# Side-chain changes in a minibinder against a DUF5666 domain-containing protein

The target was a DUF5666 domain-containing protein from Nitrospirota.

Target sequence: MPYFILCVSLILYGLSLNPSALADEILPIAKIMEHPADYQAKVVIVEGRASEVMELPPRFRVHRCAGGPVYDAQLFMLQDQSGSIQVGVAGACKPNAMRPVVENERVRIRGVAVADEKDPRGIPIIYADAIDRVTP

Starting binder sequence: MSEEQKKQRRRVILKFFKLDLQEVKQDFKDDDEKVQEKASETLRKYSDKFPELKEELEKVYEEVIQ

Predicted complex (target, then binder):
Amino acid sequence: MPYFILCVSLILYGLSLNPSALADEILPIAKIMEHPADYQAKVVIVEGRASEVMELPPRFRVHRCAGGPVYDAQLFMLQDQSGSIQVGVAGACKPNAMRPVVENERVRIRGVAVADEKDPRGIPIIYADAIDRVTP
Amino acid sequence: MSEEQKKQRRRVILKFFKLDLQEVKQDFKDDDEKVQEKASETLRKYSDKFPELKEELEKVYEEVIQ
């Protein structure tokens, strides 16, 4: 009677807890901002609303663009319910090859979190590798 | 933006500027005139975009290019 039923119940309870997705989960920005050393040079995924969007001047990068400039680099703030973090976007070797992020746009950012090299416990920035627009 | 995040933004802009100057210096290391030409152009671009940072940009320029 009872201990076989208890064993089955425990197995079913354990099975309902087993599936953890092997996925890059969206982190609350506060996790990164509060623990910058833990995320130093780590790939993170964050999602929020872009603000304070700023375009950088075309950059001279001999090794990336065959000696030509890099266009459409940006800095912006990304804000979720927990906090805000600055994001840097590398540009492209042709003007208008990528769609720039615009003010108030909701985006998901995959990138590398980096604090200041002189203070890895300082405020991190994310250097974006991928940007996805998120429909409201 | 917090005041701390505003300071970070200024530091990141200056870091990108510094990296651009270092790239110019390395890529043209055998041609001082070309380094001066491209570095001066880079300083002008950043100074035009960020006039509030002009003094800081000039300081980084002297640090890297001299």

Binding was never measured; all structures and effects described here are computed predictions.

## D20W/F50I

With D20W/F50I, predicted binding stayed about the same. In the binder's first helix, Asp20 had formed a salt bridge with target Arg59, whereas Trp20 lay against target Pro57 and hydrogen-bonded to the Pro58 backbone. Binder loop residue Phe50 had touched target Met54 and Leu56, but the smaller Ile50 reached only Met54. The binder also shifted, exchanging contacts along its first helix. Gains and losses may have cancelled, and the starting design remained the parent.

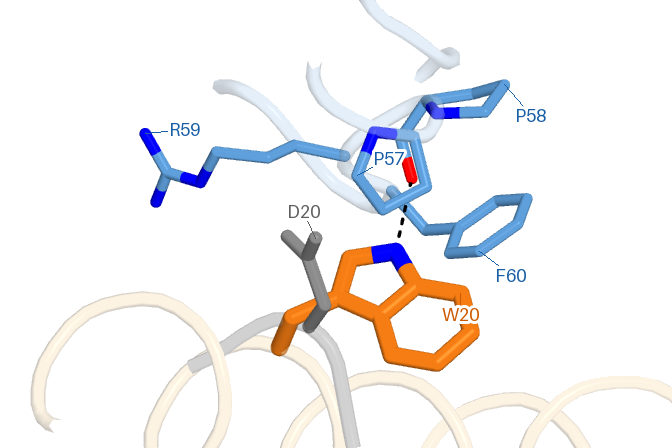
D20W near target Pro57 to Phe60, with the old binder laid onto the new pose, the old side chain gray, the new one orange and target residues blue. The close-ups each come from a single predicted structure, whose polar contacts are dashed; the text counts only contacts that most of the models share.

## Q5S

Our model estimated that Q5S diminished binding. Gln5, in the binder's first helix, had rested on target Met77 and hydrogen-bonded to the side chain and backbone of Ser84. The variant could not be placed reliably and was dropped. Serine was probably too small to cover this surface.

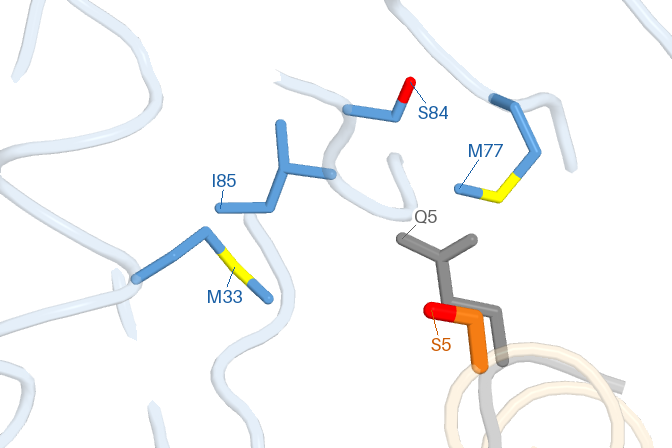
Q5S beside target Met33, Met77, Ser84 and Ile85.

## F50Y

Binding-wise, the F50Y variant was predicted to be impaired. Binder Phe50 had sat against target Met54 and Leu56, and tyrosine's added hydroxyl may have been unwelcome among these nonpolar side chains. The modelled complex was too uncertain to confirm this, and Phe50 was kept.

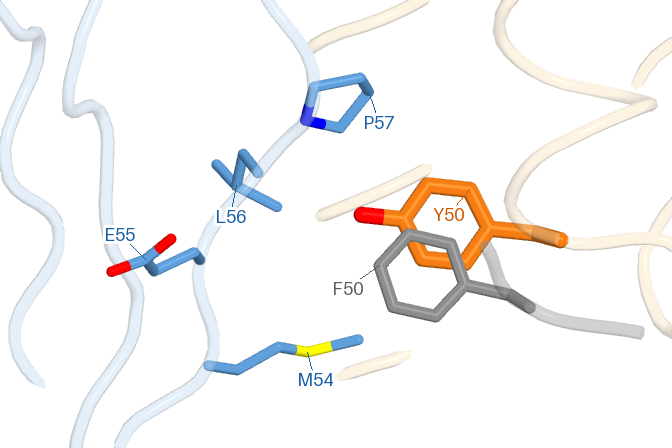
F50Y beside target Met54, Glu55, Leu56 and Pro57.

## Q8E

The predicted effect of Q8E on affinity was detrimental. Gln8, in the binder's first helix, had touched target Ile123 and hydrogen-bonded to Gln86 and the backbone of Ile123 and Pro124. Charged glutamate has nearly the same shape but cannot donate hydrogen bonds, which may explain why no dependable binding mode emerged. The parent was retained.

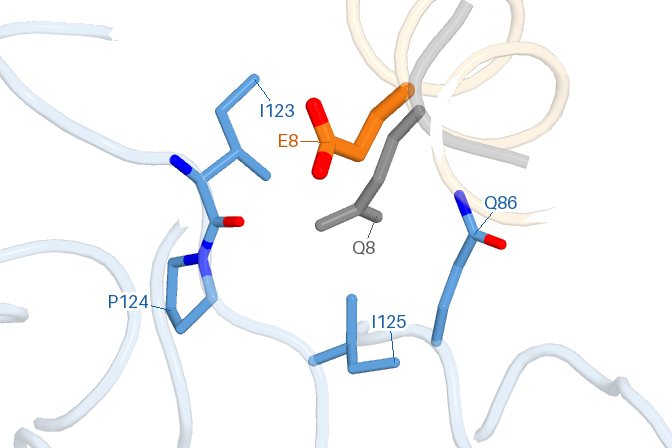
Q8E among target Gln86, Ile123, Pro124 and Ile125.

## M1R/V24E

The M1R/V24E variant's engagement with the target was expected to fade. Met1, at the binder's N-terminus, had lain against target Glu52 and Met77, while binder Val24, in the first helix, had no consistent partner. Both changes put a charge in place of a nonpolar side chain. Their effects could not be separated, the variant's placement was uncertain, and neither was carried forward.

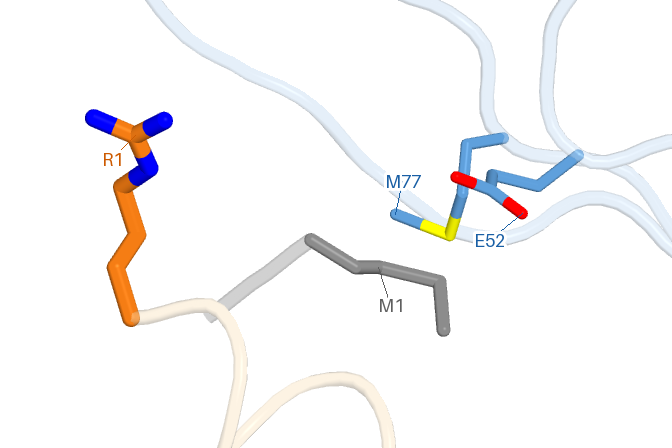
M1R near target Glu52 and Met77, with the variant laid onto the earlier design's pose.

## M1L/R9K

For M1L/R9K, the prediction was reduced binding. Arg9, in the binder's first helix, had contacted target Glu52, Met54 and Gln86, hydrogen-bonding to Gln86 and the Glu52 backbone. Lysine keeps the charge but lacks the branched guanidinium group that may have bridged these partners. Replacing binder Met1 could also have contributed, and the model offered no trustworthy arrangement to inspect. Both changes were discarded.

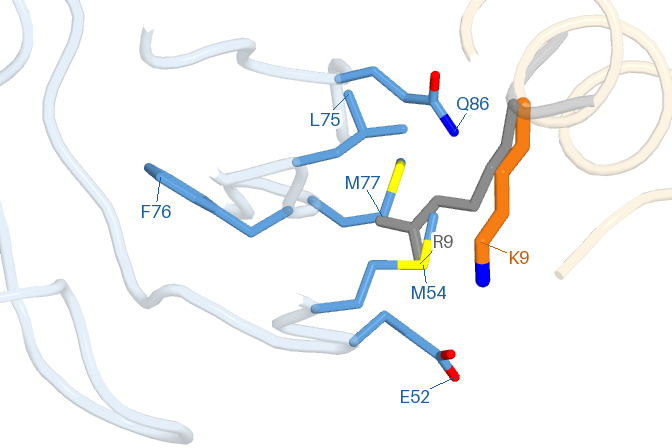
R9K near target Glu52, Met54, Leu75 and Gln86.

## R9N/D20H

With R9N/D20H, predicted binding went down sharply. Asparagine was probably too short to reproduce binder Arg9's hydrogen bonds to target Glu52 and Gln86, and histidine lacks the negative charge that had paired binder Asp20 with target Arg59. The new contacts could not be established, nor the loss assigned to either change alone. The parent stood.

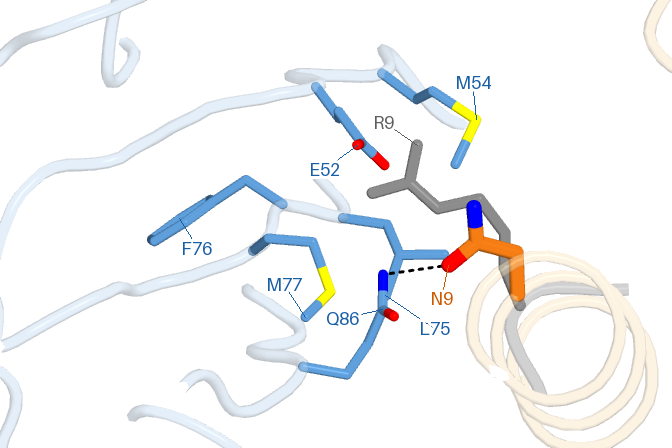
R9N near target Glu52, Met54, Leu75 and Gln86.

## Q8W

Our model estimated that Q8W weakened binding. It found no convincing fit for the variant, which was set aside. A bulky indole presumably could not reproduce the hydrogen bonds from binder Gln8 to target Gln86 and the backbone of Ile123 and Pro124.

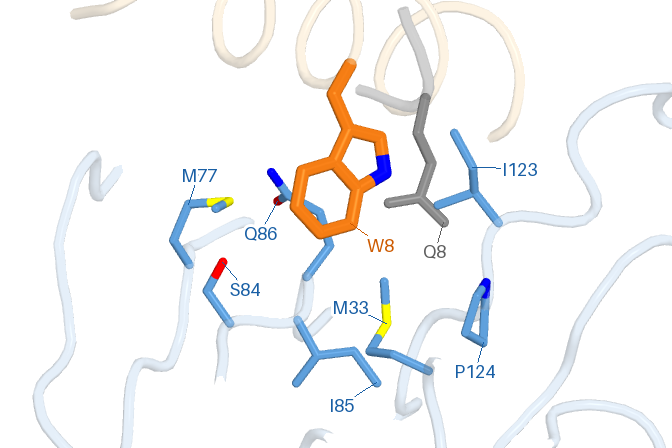
Q8W with target residues including Gln86, Ile123 and Pro124.

## R11L

In predicted binding, the R11L variant was essentially unchanged. Arg11, in the binder's first helix, had only grazed target Asp116, and Leu11 found no lasting partner. The position appeared to contribute little in this parent, and the change was not adopted.

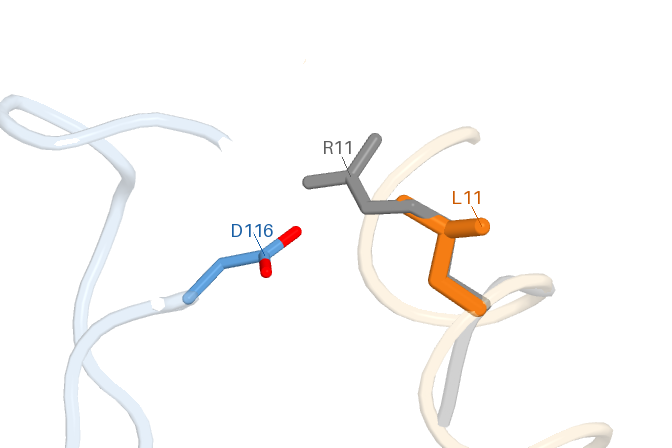
R11L near target Asp116.

## Q8F

The computed effect of Q8F on affinity was unfavorable. A phenyl ring cannot make the hydrogen bonds that tied binder Gln8 to target Gln86, Ile123 and Pro124, and the variant's position on the target was unresolved. Together with Q8E and Q8W, this suggested that neither charge nor bulk could replace the amide. Gln8 stayed.

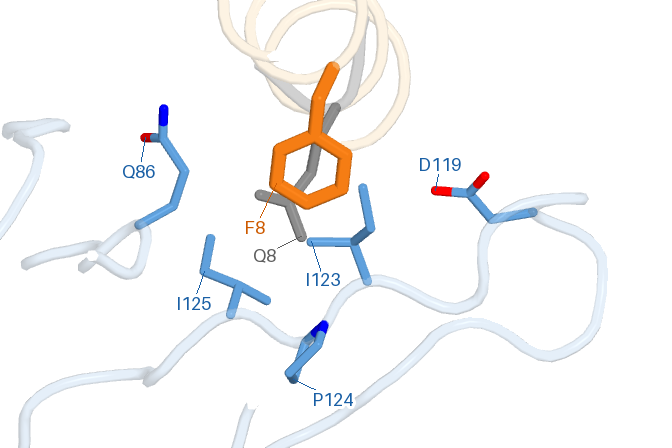
Q8F among target Gln86, Asp119 and Ile123 to Ile125.

## Q5F

The Q5F variant's engagement with the target was predicted to intensify greatly. Binder Phe5 gave up glutamine's hydrogen bonds to target Ser84, but nestled against Met33, Met77, Ser84, Ile85 and Ile123, and its backbone hydrogen-bonded to target Gln86. Burying a ring in this largely hydrophobic pocket probably outweighed both the lost polar bonds and the lost contacts of binder Val12 with target Ile125 and binder Phe16 with target Leu75. This variant became the parent.

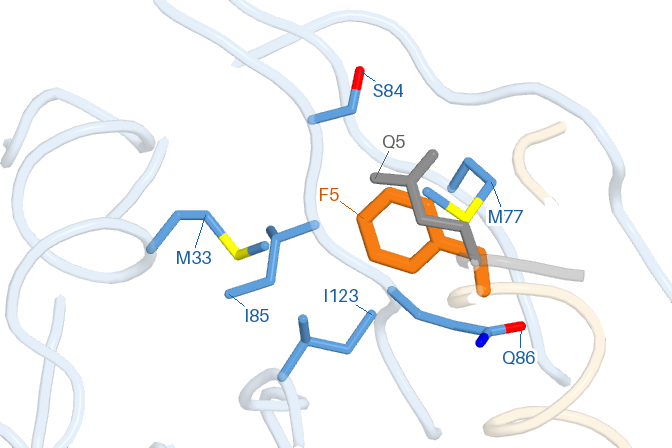
Q5F among target Met33, Met77, Ser84, Ile85, Gln86 and Ile123.

## F16V/F50H

For F16V/F50H, the predicted call was reduced binding. Phe16, in the binder's first helix, had leaned on target Leu56, whereas Val16 touched target Arg59 instead. Binder Phe50 had covered target Met54, Leu56 and Pro57, of which His50 kept only Met54. Both positions thus let go of target Leu56, a plausible cause that could not be pinned on either change. Neither was kept.

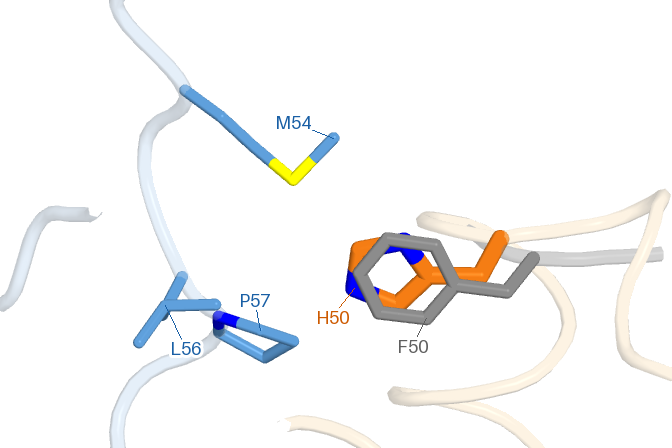
F50H beside target Met54, Leu56 and Pro57.

## Y46W

With Y46W, predicted binding went up. In the binder's second helix, Trp46 rested on target Pro57 as Tyr46 had, and its broader ring may have covered the proline better. Elsewhere, binder Lys45 reached target Pro57, binder Asp20 traded its salt bridge with target Arg59 for a hydrogen bond to the Phe60 backbone, and binder Asp27 lost a hydrogen bond to target His63 while gaining contact with Arg61. These contacts did not single out a cause. The new parent was Q5F/Y46W.

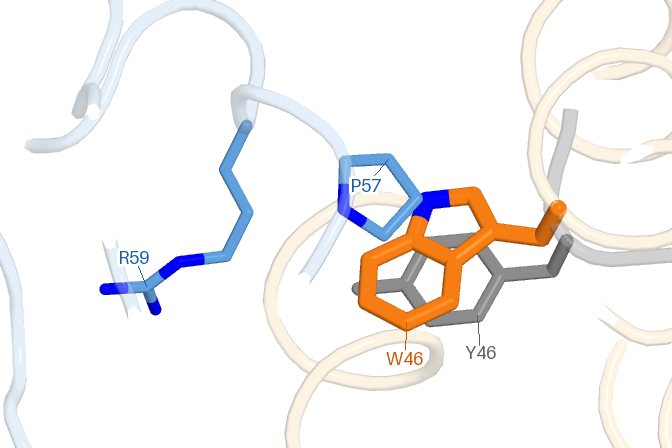
Y46W beside target Pro57 and Arg59.

## D20H

Our model estimated that D20H diminished binding. Binder His20 touched target Arg59 and Phe60 but lacked aspartate's hydrogen bond to the Phe60 backbone. Binder Lys45 also lost its hold on target Pro57 and the Pro58 backbone. Poorer hydrogen bonding to this target loop may have been responsible, and Asp20 was retained.

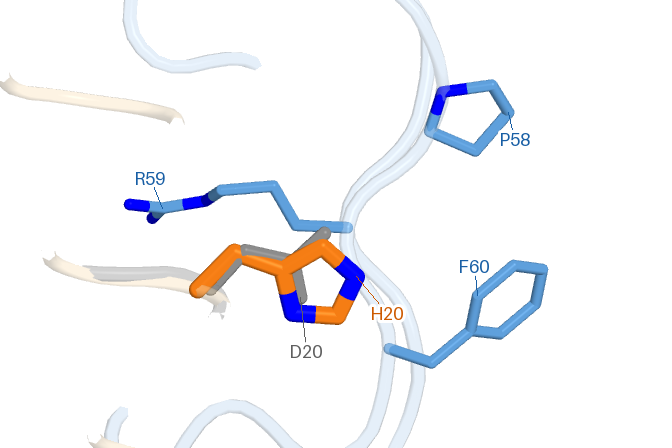
D20H beside target Pro58, Arg59 and Phe60.

## R9M

Binding-wise, the R9M variant was predicted to be severely impaired. Binder Arg9 had lain along target Met54, Leu75 and Gln86 while hydrogen-bonding to Gln86 and the Glu52 backbone. Methionine offers a long flexible chain without the polar tip, so the result suggested that packing alone was insufficient. No reliable complex was obtained, and the change was rejected.

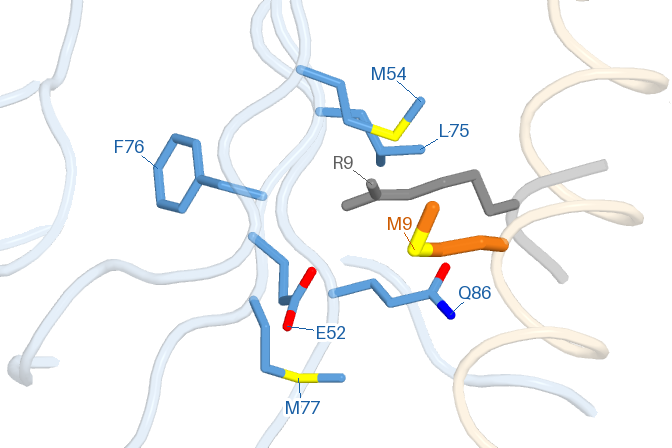
R9M near target Glu52, Met54, Leu75 and Gln86.

## E23R/D27Y

The expected effect of E23R/D27Y on affinity was beneficial. Glu23 and Asp27, late in the binder's first helix, had both contacted target Arg61, Asp27 through a salt bridge. Their replacements both lay against target Phe60, and Tyr27 kept contact with target Arg61. Binder Asp20 and Val24 also closed in on Phe60, and Asp20 regained its salt bridge with target Arg59.

Enclosing the target's aromatic ring probably outweighed any repulsion between binder Arg23 and nearby target Arg59, although neither change was tested alone. Both were carried into the parent.

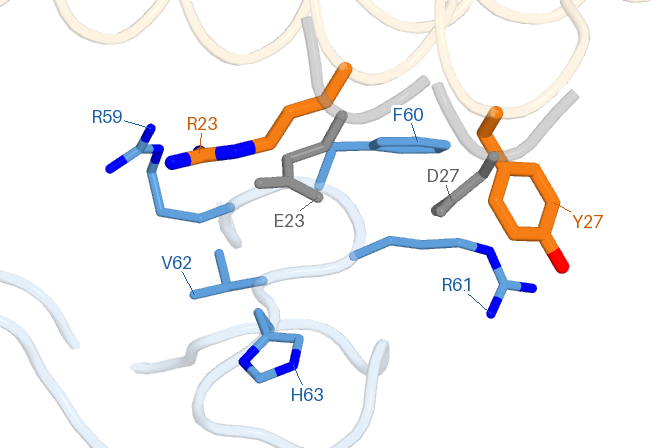
E23R/D27Y alongside target Arg59, Phe60, Arg61, Val62 and His63.

## R9H

The R9H variant's modelled engagement with the target fell steeply. Binder His9 touched target Met54, Leu75 and Met77 but lacked arginine's hydrogen bonds to Glu52 and Gln86. Binder Phe5 and Gln8 also lost their hydrogen bonds to target Gln86, and Phe5 parted from target Ile85. Arg9 therefore appeared to support its neighbors' interactions as well as its own, and it was kept.

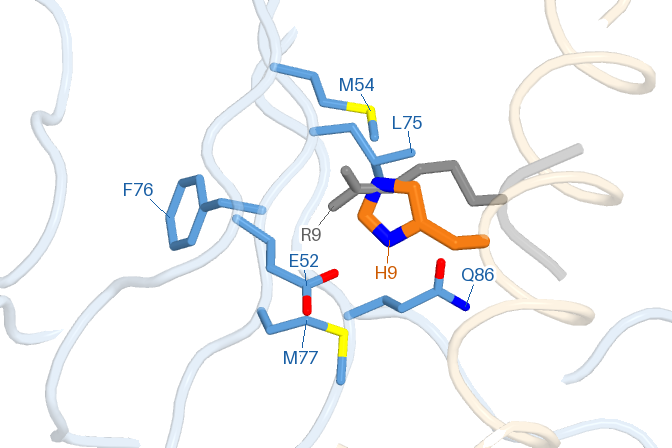
R9H near target Glu52, Met54, Leu75, Met77 and Gln86.

## Q8N

For Q8N, the prediction was weaker binding. Binder Asn8 still touched target Ile123 but no longer hydrogen-bonded to Gln86 or the backbone of Ile123 and Pro124, probably because it is one methylene shorter than glutamine. Binder Phe5 also lost contact with target Met33, Ser84 and Ile85. New contacts from binder Phe5, Val12 and Phe16 to target Gln86, Ile125 and Leu75, respectively, apparently did not compensate. The parent was retained.

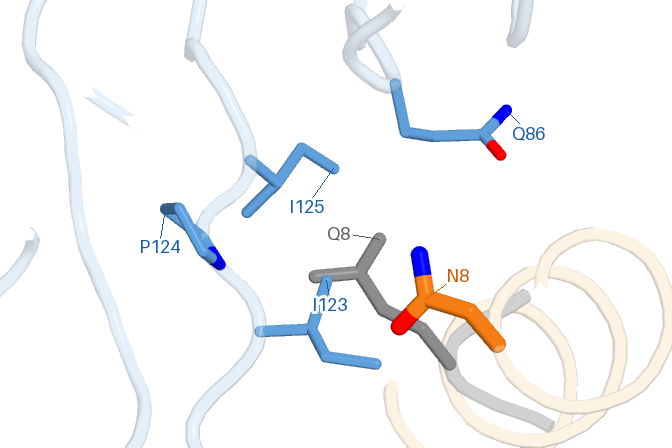
Q8N among target Gln86, Ile123, Pro124 and Ile125.

## Q5F/E23R/D27Y/Y46W

The best design overall carried Q5F/E23R/D27Y/Y46W. It was predicted to bind far better than the starting design, with a confidently modelled interface.

Final binder sequence: MSEEFKKQRRRVILKFFKLDLQRVKQYFKDDDEKVQEKASETLRKWSDKFPELKEELEKVYEEVIQ

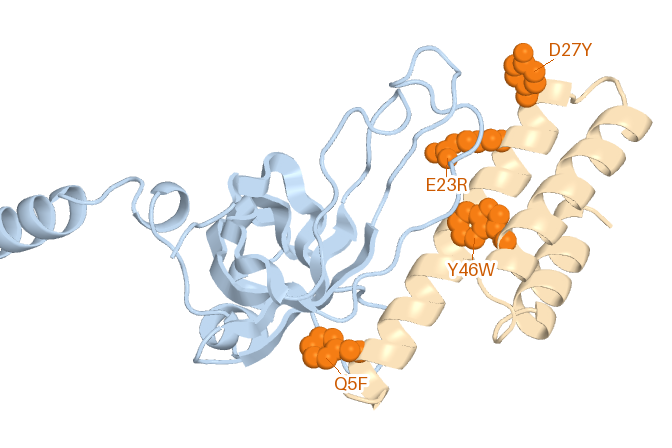
The whole final complex, with the target pale blue, the binder pale orange and the Q5F/E23R/D27Y/Y46W side chains as orange spheres.

## What the predictions favored

Binder positions 5, 8 and 9 appeared to anchor the interface around target Gln86. The predictions favored a hydrophobic ring, phenylalanine, at position 5, in the pocket lined by target Met33, Met77, Ile85 and Ile123. Beside it, they favored glutamine at 8 and arginine at 9, long enough to hydrogen-bond to both Gln86 and the target backbone.

Along the target loop from Met54 to Arg61, they favored mostly aromatic packing: binder Phe16 and Phe50 on target Leu56, binder Trp46 on target Pro57, and the binder pair Arg23 and Tyr27 on target Phe60. Binder Asp20 added a salt bridge and a hydrogen bond to the loop's backbone, whereas binder position 11 tolerated leucine in the starting design.

The predictions argued most strongly against replacing binder Arg9. They also disfavored a shorter, acidic or aromatic side chain at binder position 8, serine at 5, histidine at 20 and tyrosine at 50. Changes at positions 1, 16 and 24, and histidine at 50, fared poorly but were tested only in pairs, so their individual costs remained unknown.